An isoleucine ends the target sequence, on a strand that lies beside a proline-containing loop. The target is an HTH gntR-type domain-containing protein from Bacillales, possibly just one domain of it, and the binder is an antibody Fv. All structures and binding changes here are a computational model's predictions, not observations.

Target: MAWEPNRASKKPLYKQITEYVENNIANGAFPPEKQLPSERALAKELKVNRSTVVAAYDELQAVGLIQRI

Starting binder: VH: QVQLVQSGAEVKKPGSSVKVSCKASGGTFSSYAISWVRQAPGQGLEWMGGIITKSGITNYAQKFQGRVTITADESTSTAYMELSSLRSEDTAVYYCARPRSDSGKWVVFSFGSMEIWGQGTTVTVSS VL: QSALTQPASVSASPGQSITISCTGTSSDVRNLEYVSWYQQHPGKAPKLLIFDVSKRPSGVSHRFSGSKSGNTASLTISGLQAEDEADYYCASYGSNNRYVFGTGTKVTVL

A model of the two together, with the target as the first chain:
Amino acid sequence: MAWEPNRASKKPLYKQITEYVENNIANGAFPPEKQLPSERALAKELKVNRSTVVAAYDELQAVGLIQRI
Amino acid sequence: QVQLVQSGAEVKKPGSSVKVSCKASGGTFSSYAISWVRQAPGQGLEWMGGIITKSGITNYAQKFQGRVTITADESTSTAYMELSSLRSEDTAVYYCARPRSDSGKWVVFSFGSMEIWGQGTTVTVSS
Amino acid sequence: QSALTQPASVSASPGQSITISCTGTSSDVRNLEYVSWYQQHPGKAPKLLIFDVSKRPSGVSHRFSGSKSGNTASLTISGLQAEDEADYYCASYGSNNRYVFGTGTKVTVL
């Protein structure tokens, strides 16, 4: 894992995760069809609550950047 | 199990527009993409564009930008492709298709790897 | 013109193996990380044969295999059969997540 959230930031953790994924999609590091970690796997990797990752993934899905199939 | 059923063949005059429908049936769904692909007689496949049915976000091939409009009605599970300013070279079979489905995975959104295809709609543009 | 170039035709006798190439011609498609292959019989909709370079959907024969090296993806059909006579298309992603089909290859079984 090359990235982790900044816990000293005023920005909520779920927003930081959302922005990380958005930026990597925009710059091409996360190409179309790339599989992302499950909510549980990412929560474990980043040491955040699963609900934090669920909130981030729900927002990303709502704006059409990722999908669950 | 999931099927895409398209509207019937169309004969159009140059300069007019055509709107083709693509209804999804069968299976259970979350948000999904629908792509539109055409094939002129004796020619290869051309991706025209696609839509995320839930959000309405579209992406169009540069060749068709400005002439194609793709829409969706999530409540009826139907996508539409409208092509305007028709010319004879727009004579083709038009397919709708959707990406493969892997249960339970999160993926970066895409319009490709199309596993489920409609039957095709022949559009003939003649004067 | 197309960012993905394929040979126009390939032919072989039943039982032989053939390989169809798909070469990215611009920086937009050079990575070929998520290449798909489609088979199309005359008058029919295309069928997905390979996704993610080398993965087969359920129900696709193990005679079809995919690979890539550098800027070129390859579809290999082993044990060629009459029913394999069809058109074959590679596809991948270009800039702005637009999808791109290759130029297509007609396979003839002699």

Numbering runs sequentially along each chain. Binder residues are marked heavy or light, and unmarked residues belong to the target. Initially, heavy CDR-H3 forms backbone hydrogen bonds with E33, K34, L36, L65, Q67 and I69, while light-chain tyrosines cover the loop around P32. Each design is compared with the template, the best binder so far, which changes only where stated.

I'm tempted to drop heavy S30T with heavy R100Q from the panel. Would that mean missing a better binder?

Prediction: No, drop it; binding declines sharply. Heavy position 30 has no stable contact before or after, and heavy position 100 only grazes I69 either way. The contacts leave the decline unexplained.

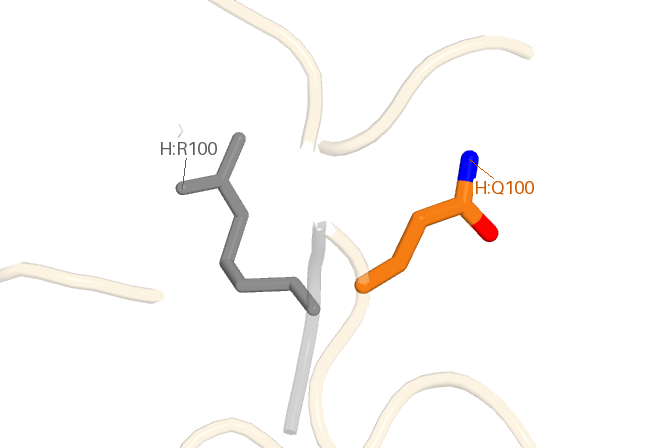
Heavy R100Q, with the old binder overlaid on the new pose and no target residue near enough to draw; close-ups show old side chains gray, new ones orange and target residues blue. The close-ups each come from a single predicted structure, whose polar contacts are dashed; some don't hold up in repeat predictions, and the text doesn't count them.

Would heavy I57S, S101P and S110A with light Y93N likely compromise the binder's hold?

Prediction: Yes, severely, and no reliable pose emerges. In the template, heavy I57 and S101 are peripheral, but heavy S110 and light Y93 both rest against P32 and E33. Removing the tyrosine, which also hydrogen-bonds to E33, is one plausible cause.

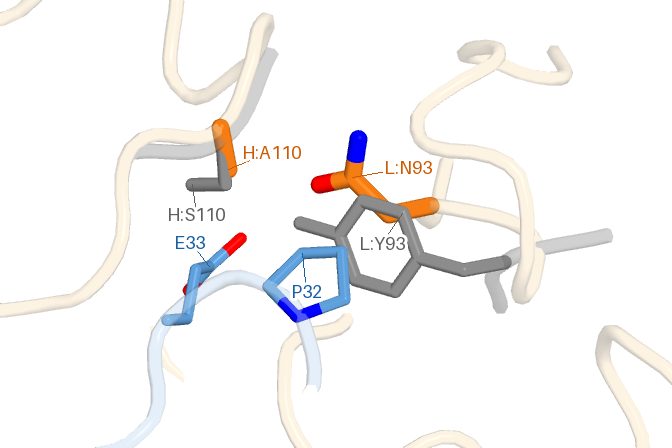
Heavy S110A and light Y93N beside P32 and E33.

Could heavy V107I with light Y34F, Y93F and N97D give a tighter hold?

Prediction: No, a far looser one, with uncertain placement. All these positions contact the P31–Q35 stretch in the template. Phenylalanine cannot make light Y93's hydrogen bond to E33, and the new aspartate might repel that glutamate.

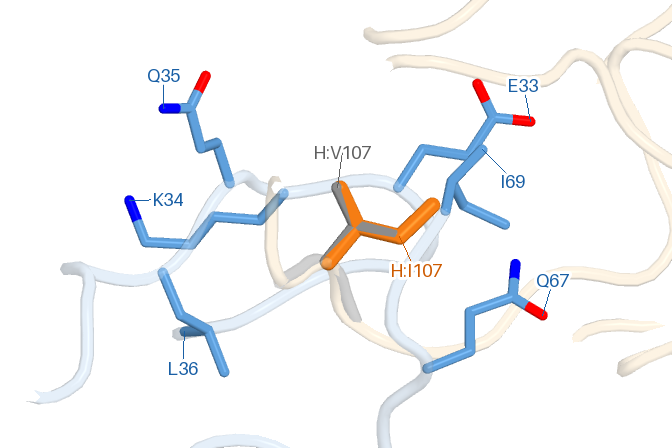
Heavy V107I among E33–L36, Q67 and I69.

If heavy D102N were made, would binding suffer?

Prediction: No, binding would improve, and this becomes the template. The aspartate only brushes I69, whereas the asparagine forms a backbone-to-backbone hydrogen bond with it. Heavy Y32 also settles against I69, heavy I57 against V63 and light E33 against P31. Since the new bond uses no side chain, the substitution probably works by adjusting the loop's position.

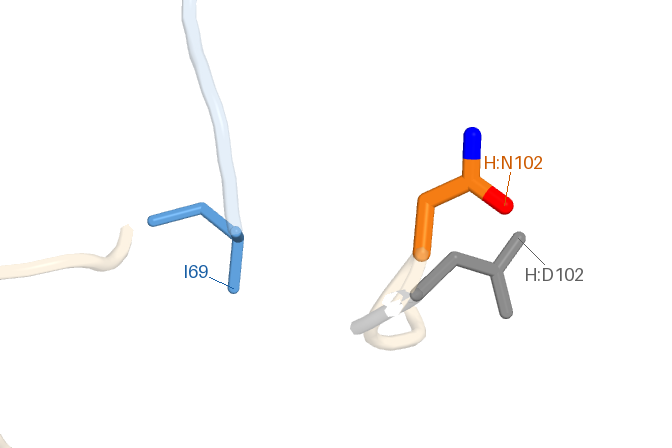
Heavy D102N beside I69.

Suppose I leave heavy G112I off the panel. Would I miss a better binder?

Prediction: No, binding falls steeply, and the pose is unresolved. This CDR-H3 glycine scarcely reaches E33. A branched side chain may lack room here, or prevent a bend that glycine allows.

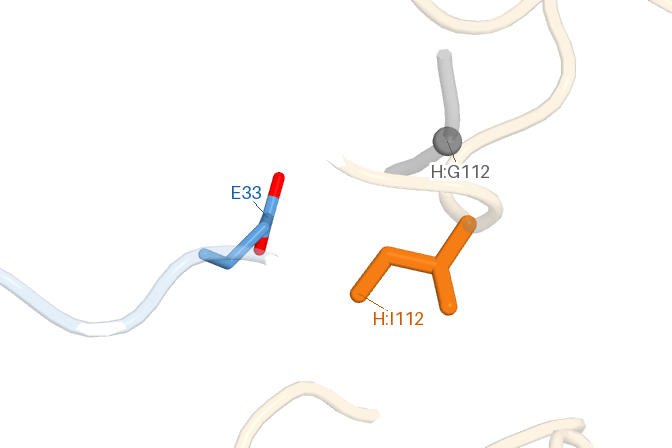
Heavy G112I near E33.

Would heavy G104S with light Y34V likely compromise the hold?

Prediction: Yes, the hold weakens. The serine keeps the backbone bond to I69, but heavy N102 loses its own. The valine still touches E33 and K34 but misses P31, which the longer tyrosine reaches. A new salt bridge from light D52 to K34 does not appear to compensate.

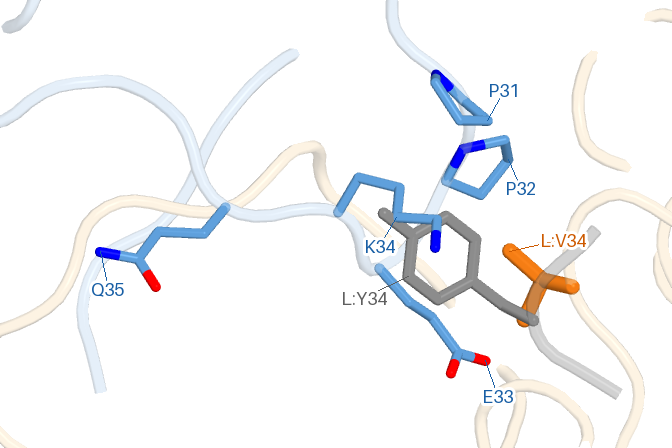
Light Y34V along P31–Q35.

Could heavy K105S with heavy V108Y tighten the hold?

Prediction: No, it loosens greatly, leaving no trustworthy pose. In the template, heavy K105 leans on Q35, while heavy V108 nestles among I25, F30, P31, P32 and K34. That largely nonpolar pocket may be too small for tyrosine.

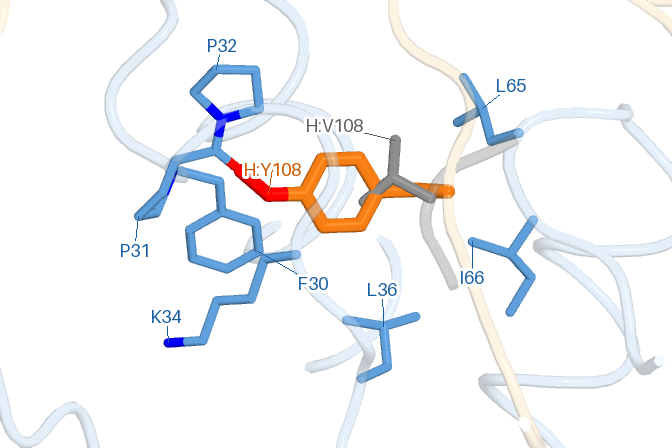
Heavy V108Y among F30, P31, P32, K34, L36, L65 and I66.

If heavy W106T were made, would binding suffer?

Prediction: Yes, it would. Tryptophan spreads across Y57, Q61, I66, Q67 and R68. Threonine keeps the backbone bond to L36 and touches L36, Y57 and R68, but gives up the rest. Heavy N102 and S103 also lose their bonds to I69, suggesting that the broad ring both covers surface and steadies the loop.

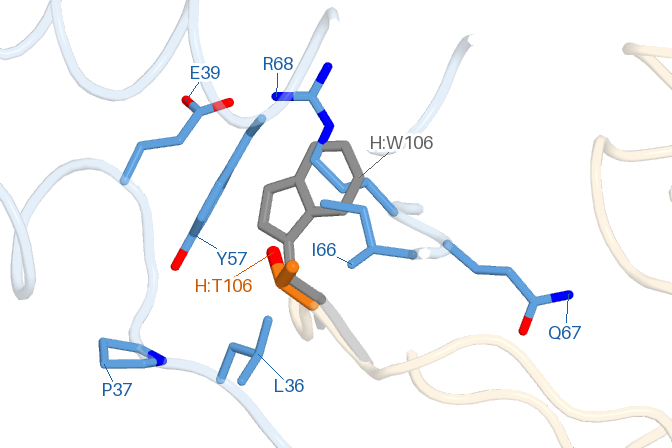
Heavy W106T near L36, Y57 and I66–R68.

I'm tempted to drop heavy Y32V, G104Q and F109L with light Y34S. Would that mean missing a better binder?

Prediction: No, binding declines markedly. The valine loses the tyrosine's contact with I69, although the glutamine keeps its backbone bond there. The leucine shifts from I66 and Q67 toward G64, and the serine bonds to P32's backbone but abandons P31 and K34. Lost aromatic coverage may contribute.

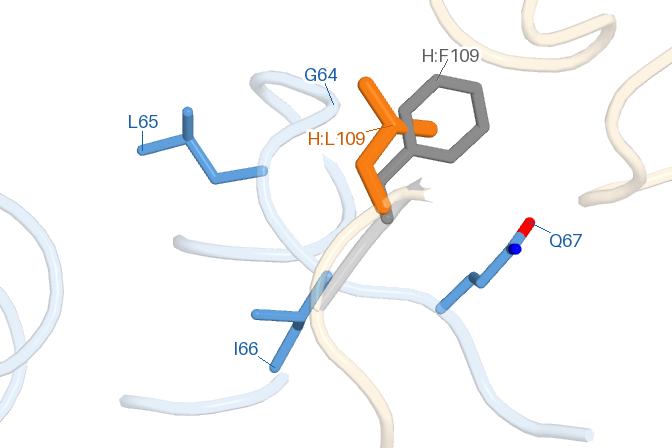
Heavy F109L beside G64–Q67.

Would heavy I57N with heavy F109S likely compromise the hold?

Prediction: Unlikely; the hold tightens, and both enter the template. In CDR-H2, asparagine replaces isoleucine's nonpolar contact with V63 by a hydrogen bond to its backbone. The serine keeps phenylalanine's backbone pairing with L65 and adds hydrogen bonds to Q67 and the backbone of G64, L65 and I66. This exposed backbone seems to suit small polar partners, though the substitutions' separate contributions are unknown.

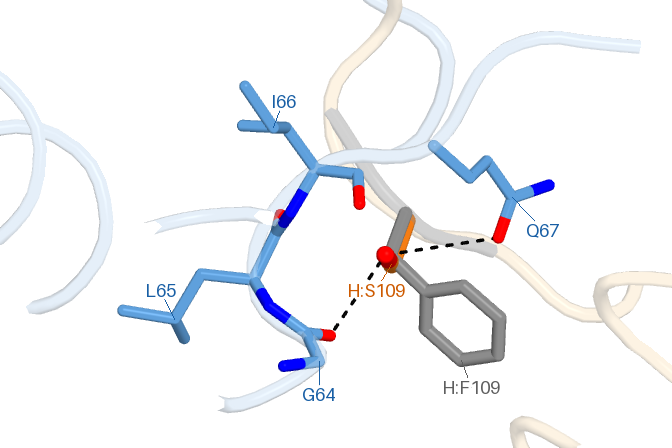
Heavy F109S beside G64–Q67.

Could heavy S101R with heavy V108P give a tighter hold?

Prediction: No, a much looser hold, without a dependable pose. The template's heavy S101 bonds to I69's backbone, and heavy V108 pairs with the backbone of E33 and K34. Proline has no amide hydrogen to donate, so it may break that pairing.

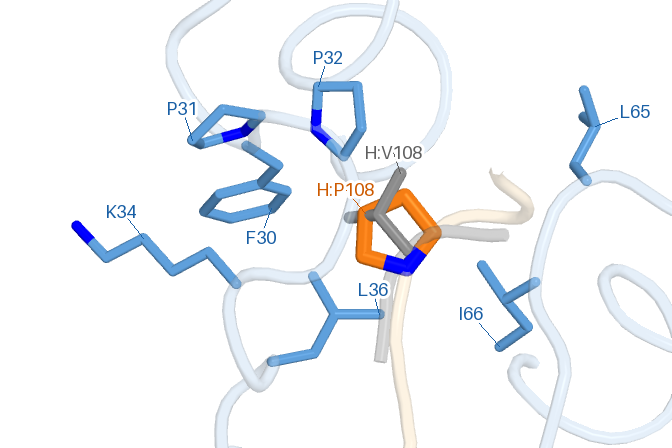
Heavy V108P among F30, P31, P32, K34, L36, L65 and I66.

If heavy I52L, S55Y and S109Y were made with light E33K, would binding suffer?

Prediction: Yes, badly. The leucine gains contact with G64, but heavy Y55 loses the serine's contact with V63, and the lysine finds no lasting partner. Heavy Y109 keeps its backbone pairing with L65 but forfeits serine's side-chain bonds. Bonds to V63 and I69 also disappear, perhaps because the added bulk displaces the loops.

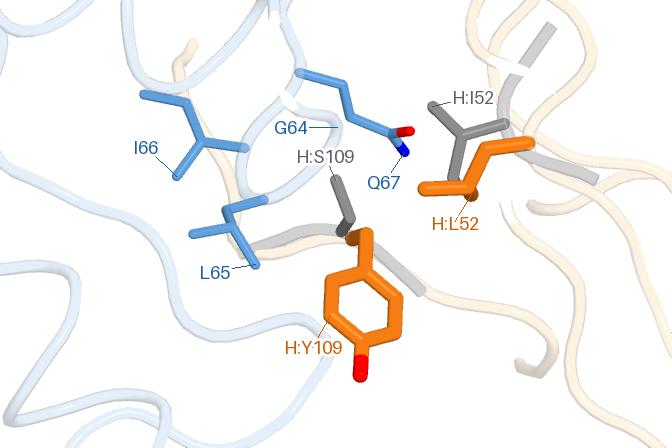
Heavy S109Y and I52L beside G64–Q67.

Would dropping heavy G104V from the panel mean missing a better binder?

Prediction: No, binding declines sharply. Valine retains the backbone bond to I69 and heavy K105 gains one, but heavy S101, N102 and S103 all lose theirs. Glycine probably permits the turn that wraps this residue.

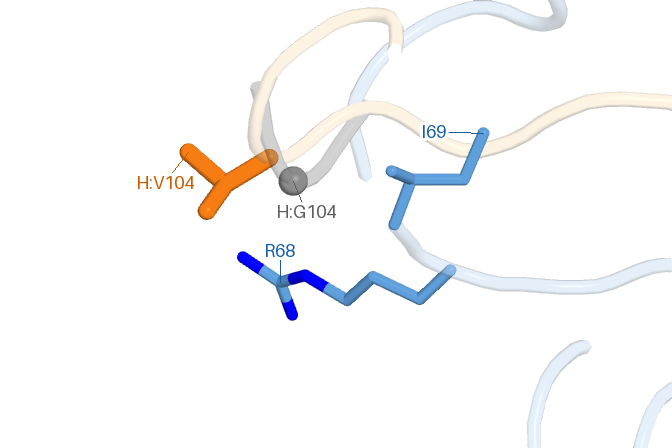
Heavy G104V beside R68 and I69.

Would heavy Y32H, K105A and S113L with light Y93G likely compromise the hold?

Prediction: Yes, greatly. The histidine loses contact with I69, and the alanine trades contact with Q35 for a backbone bond to I69. Heavy S113 and light Y93 both hydrogen-bond to E33 in the template; leucine merely touches it, and glycine falls out of contact. Depriving that carboxylate of donors is probably costly.

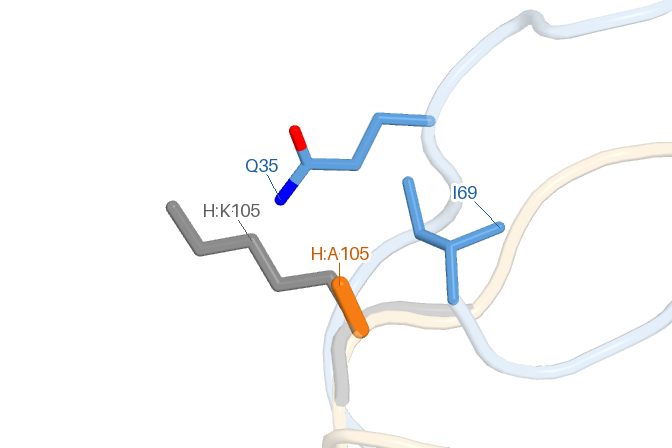
Heavy K105A near Q35 and I69.

Could heavy W106R with heavy S110K tighten the hold?

Prediction: No, it becomes far looser. Arginine gains a salt bridge to E39, but sits near positively charged R68 and loses tryptophan's contacts with Q61, I66 and Q67. The lysine stays against E33 and bonds through its backbone to Q67, but leaves P32. Charge pairing seems a poor replacement for the ring's fit.

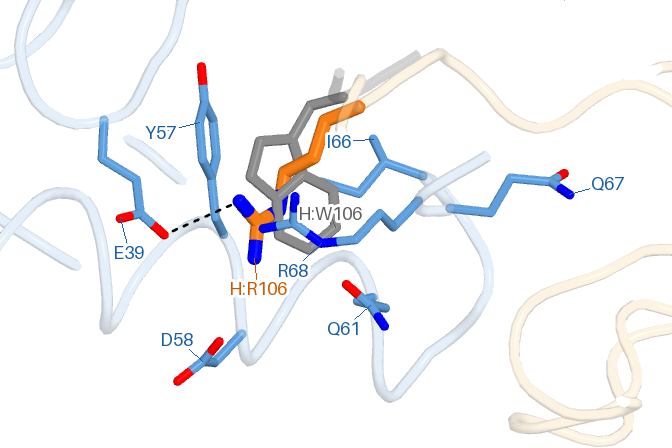
Heavy W106R near E39, Y57, Q61 and I66–R68.

If heavy A33R, S109Y and S110D were made with light E33K, would binding suffer?

Prediction: Yes, severely, and the pose is in doubt. Heavy A33 and light E33 are marginal contacts in the template. Tyrosine may crowd the serine's niche by L65, while aspartate would bring negative charge toward target E33.

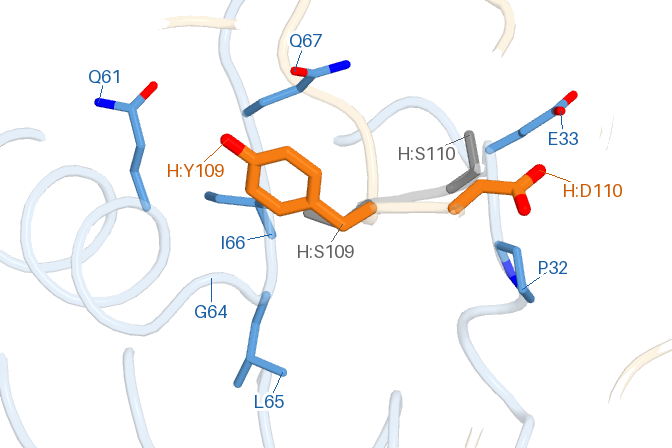
Heavy S109Y and S110D near P32, E33 and G64–Q67.

I'm tempted to drop heavy P99S, G104I and S109N with light E33Y. Would that mean missing a better binder?

Prediction: No, binding falls steeply, with no convincing pose. Heavy P99 and light E33 only skim the target in the template. Isoleucine may distort the glycine turn, as valine appears to, and asparagine may not reproduce serine's bonds along G64–Q67.

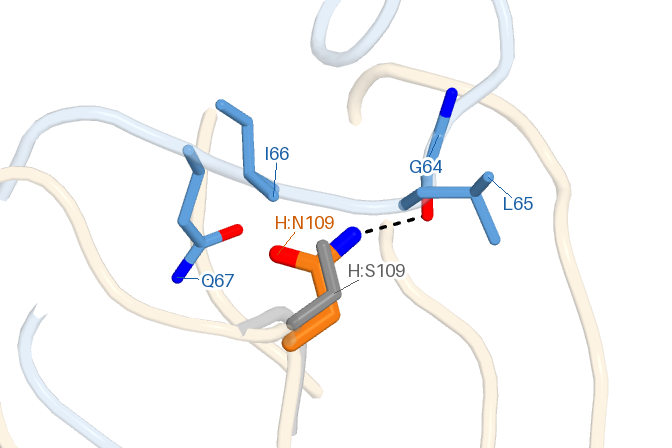
Heavy S109N beside G64–Q67.

Would heavy N102D, V107H and F111Y with light Y99L likely compromise the hold?

Prediction: Unlikely; the hold tightens, and all are carried forward. Histidine keeps valine's backbone pairing with Q67, adds a hydrogen bond to E33's backbone, and reaches Q35 and I69. Its polar ring may suit this gap between loop and strand. The restored aspartate keeps the backbone bond to I69 and now packs against it, so asparagine's earlier advantage may depend on context. Heavy position 111 and light position 99 make no stable target contact before or after. No single substitution can be credited.

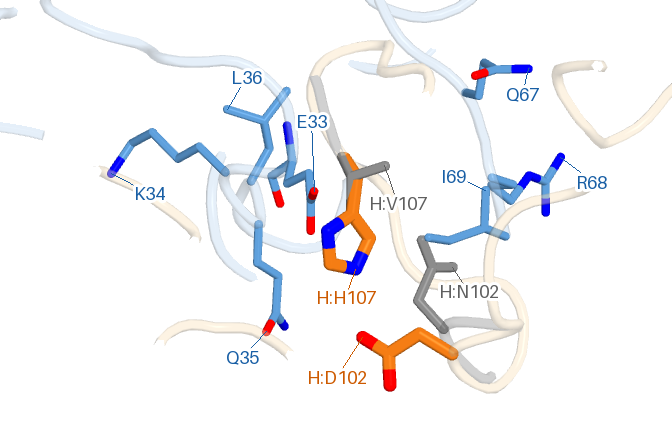
Heavy V107H and N102D near E33–L36 and Q67–I69.

This design is the best overall, with a confidently modelled interface and far better predicted binding than the start. Its net substitutions are heavy I57N, V107H, F109S and F111Y, and light Y99L.

Final binder: VH: QVQLVQSGAEVKKPGSSVKVSCKASGGTFSSYAISWVRQAPGQGLEWMGGIITKSGNTNYAQKFQGRVTITADESTSTAYMELSSLRSEDTAVYYCARPRSDSGKWHVSSYGSMEIWGQGTTVTVSS VL: QSALTQPASVSASPGQSITISCTGTSSDVRNLEYVSWYQQHPGKAPKLLIFDVSKRPSGVSHRFSGSKSGNTASLTISGLQAEDEADYYCASYGSNNRLVFGTGTKVTVL

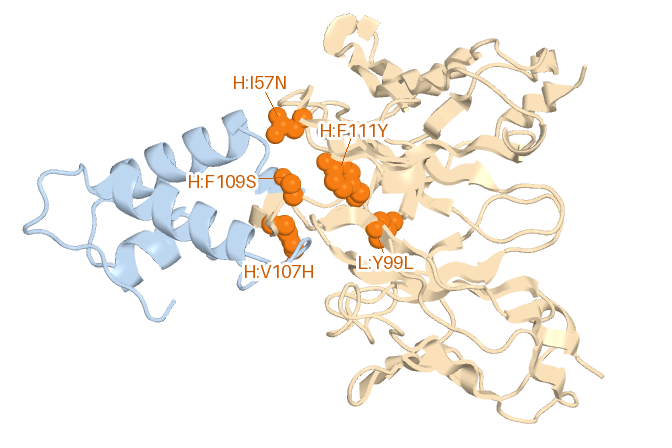
The final complex, with the target pale blue, the binder pale orange and side chains that differ from the start as orange spheres.

The predictions favor a CDR-H3 that pairs with the target's backbone on both sides and turns around I69 with glycine at heavy 104. They favor tryptophan at heavy 106 over Y57 and I66–R68, and compact, nonpolar valine at heavy 108 by I25, P31 and P32. In combination, asparagine at heavy 57, histidine at heavy 107 and serine at heavy 109 supply hydrogen bonds to exposed backbone. The best designs also keep light Y34 against P31, and heavy S113 and light Y93 as donors to E33.

The clearest predicted things to avoid are branched side chains at heavy 104 or 112 and shrinking heavy W106. With less certainty, because they come with other substitutions, the predictions also disfavor charge at heavy 106 or 110, tyrosine or proline at heavy 108, bulk at heavy 109 and removal of the hydroxyls around target E33.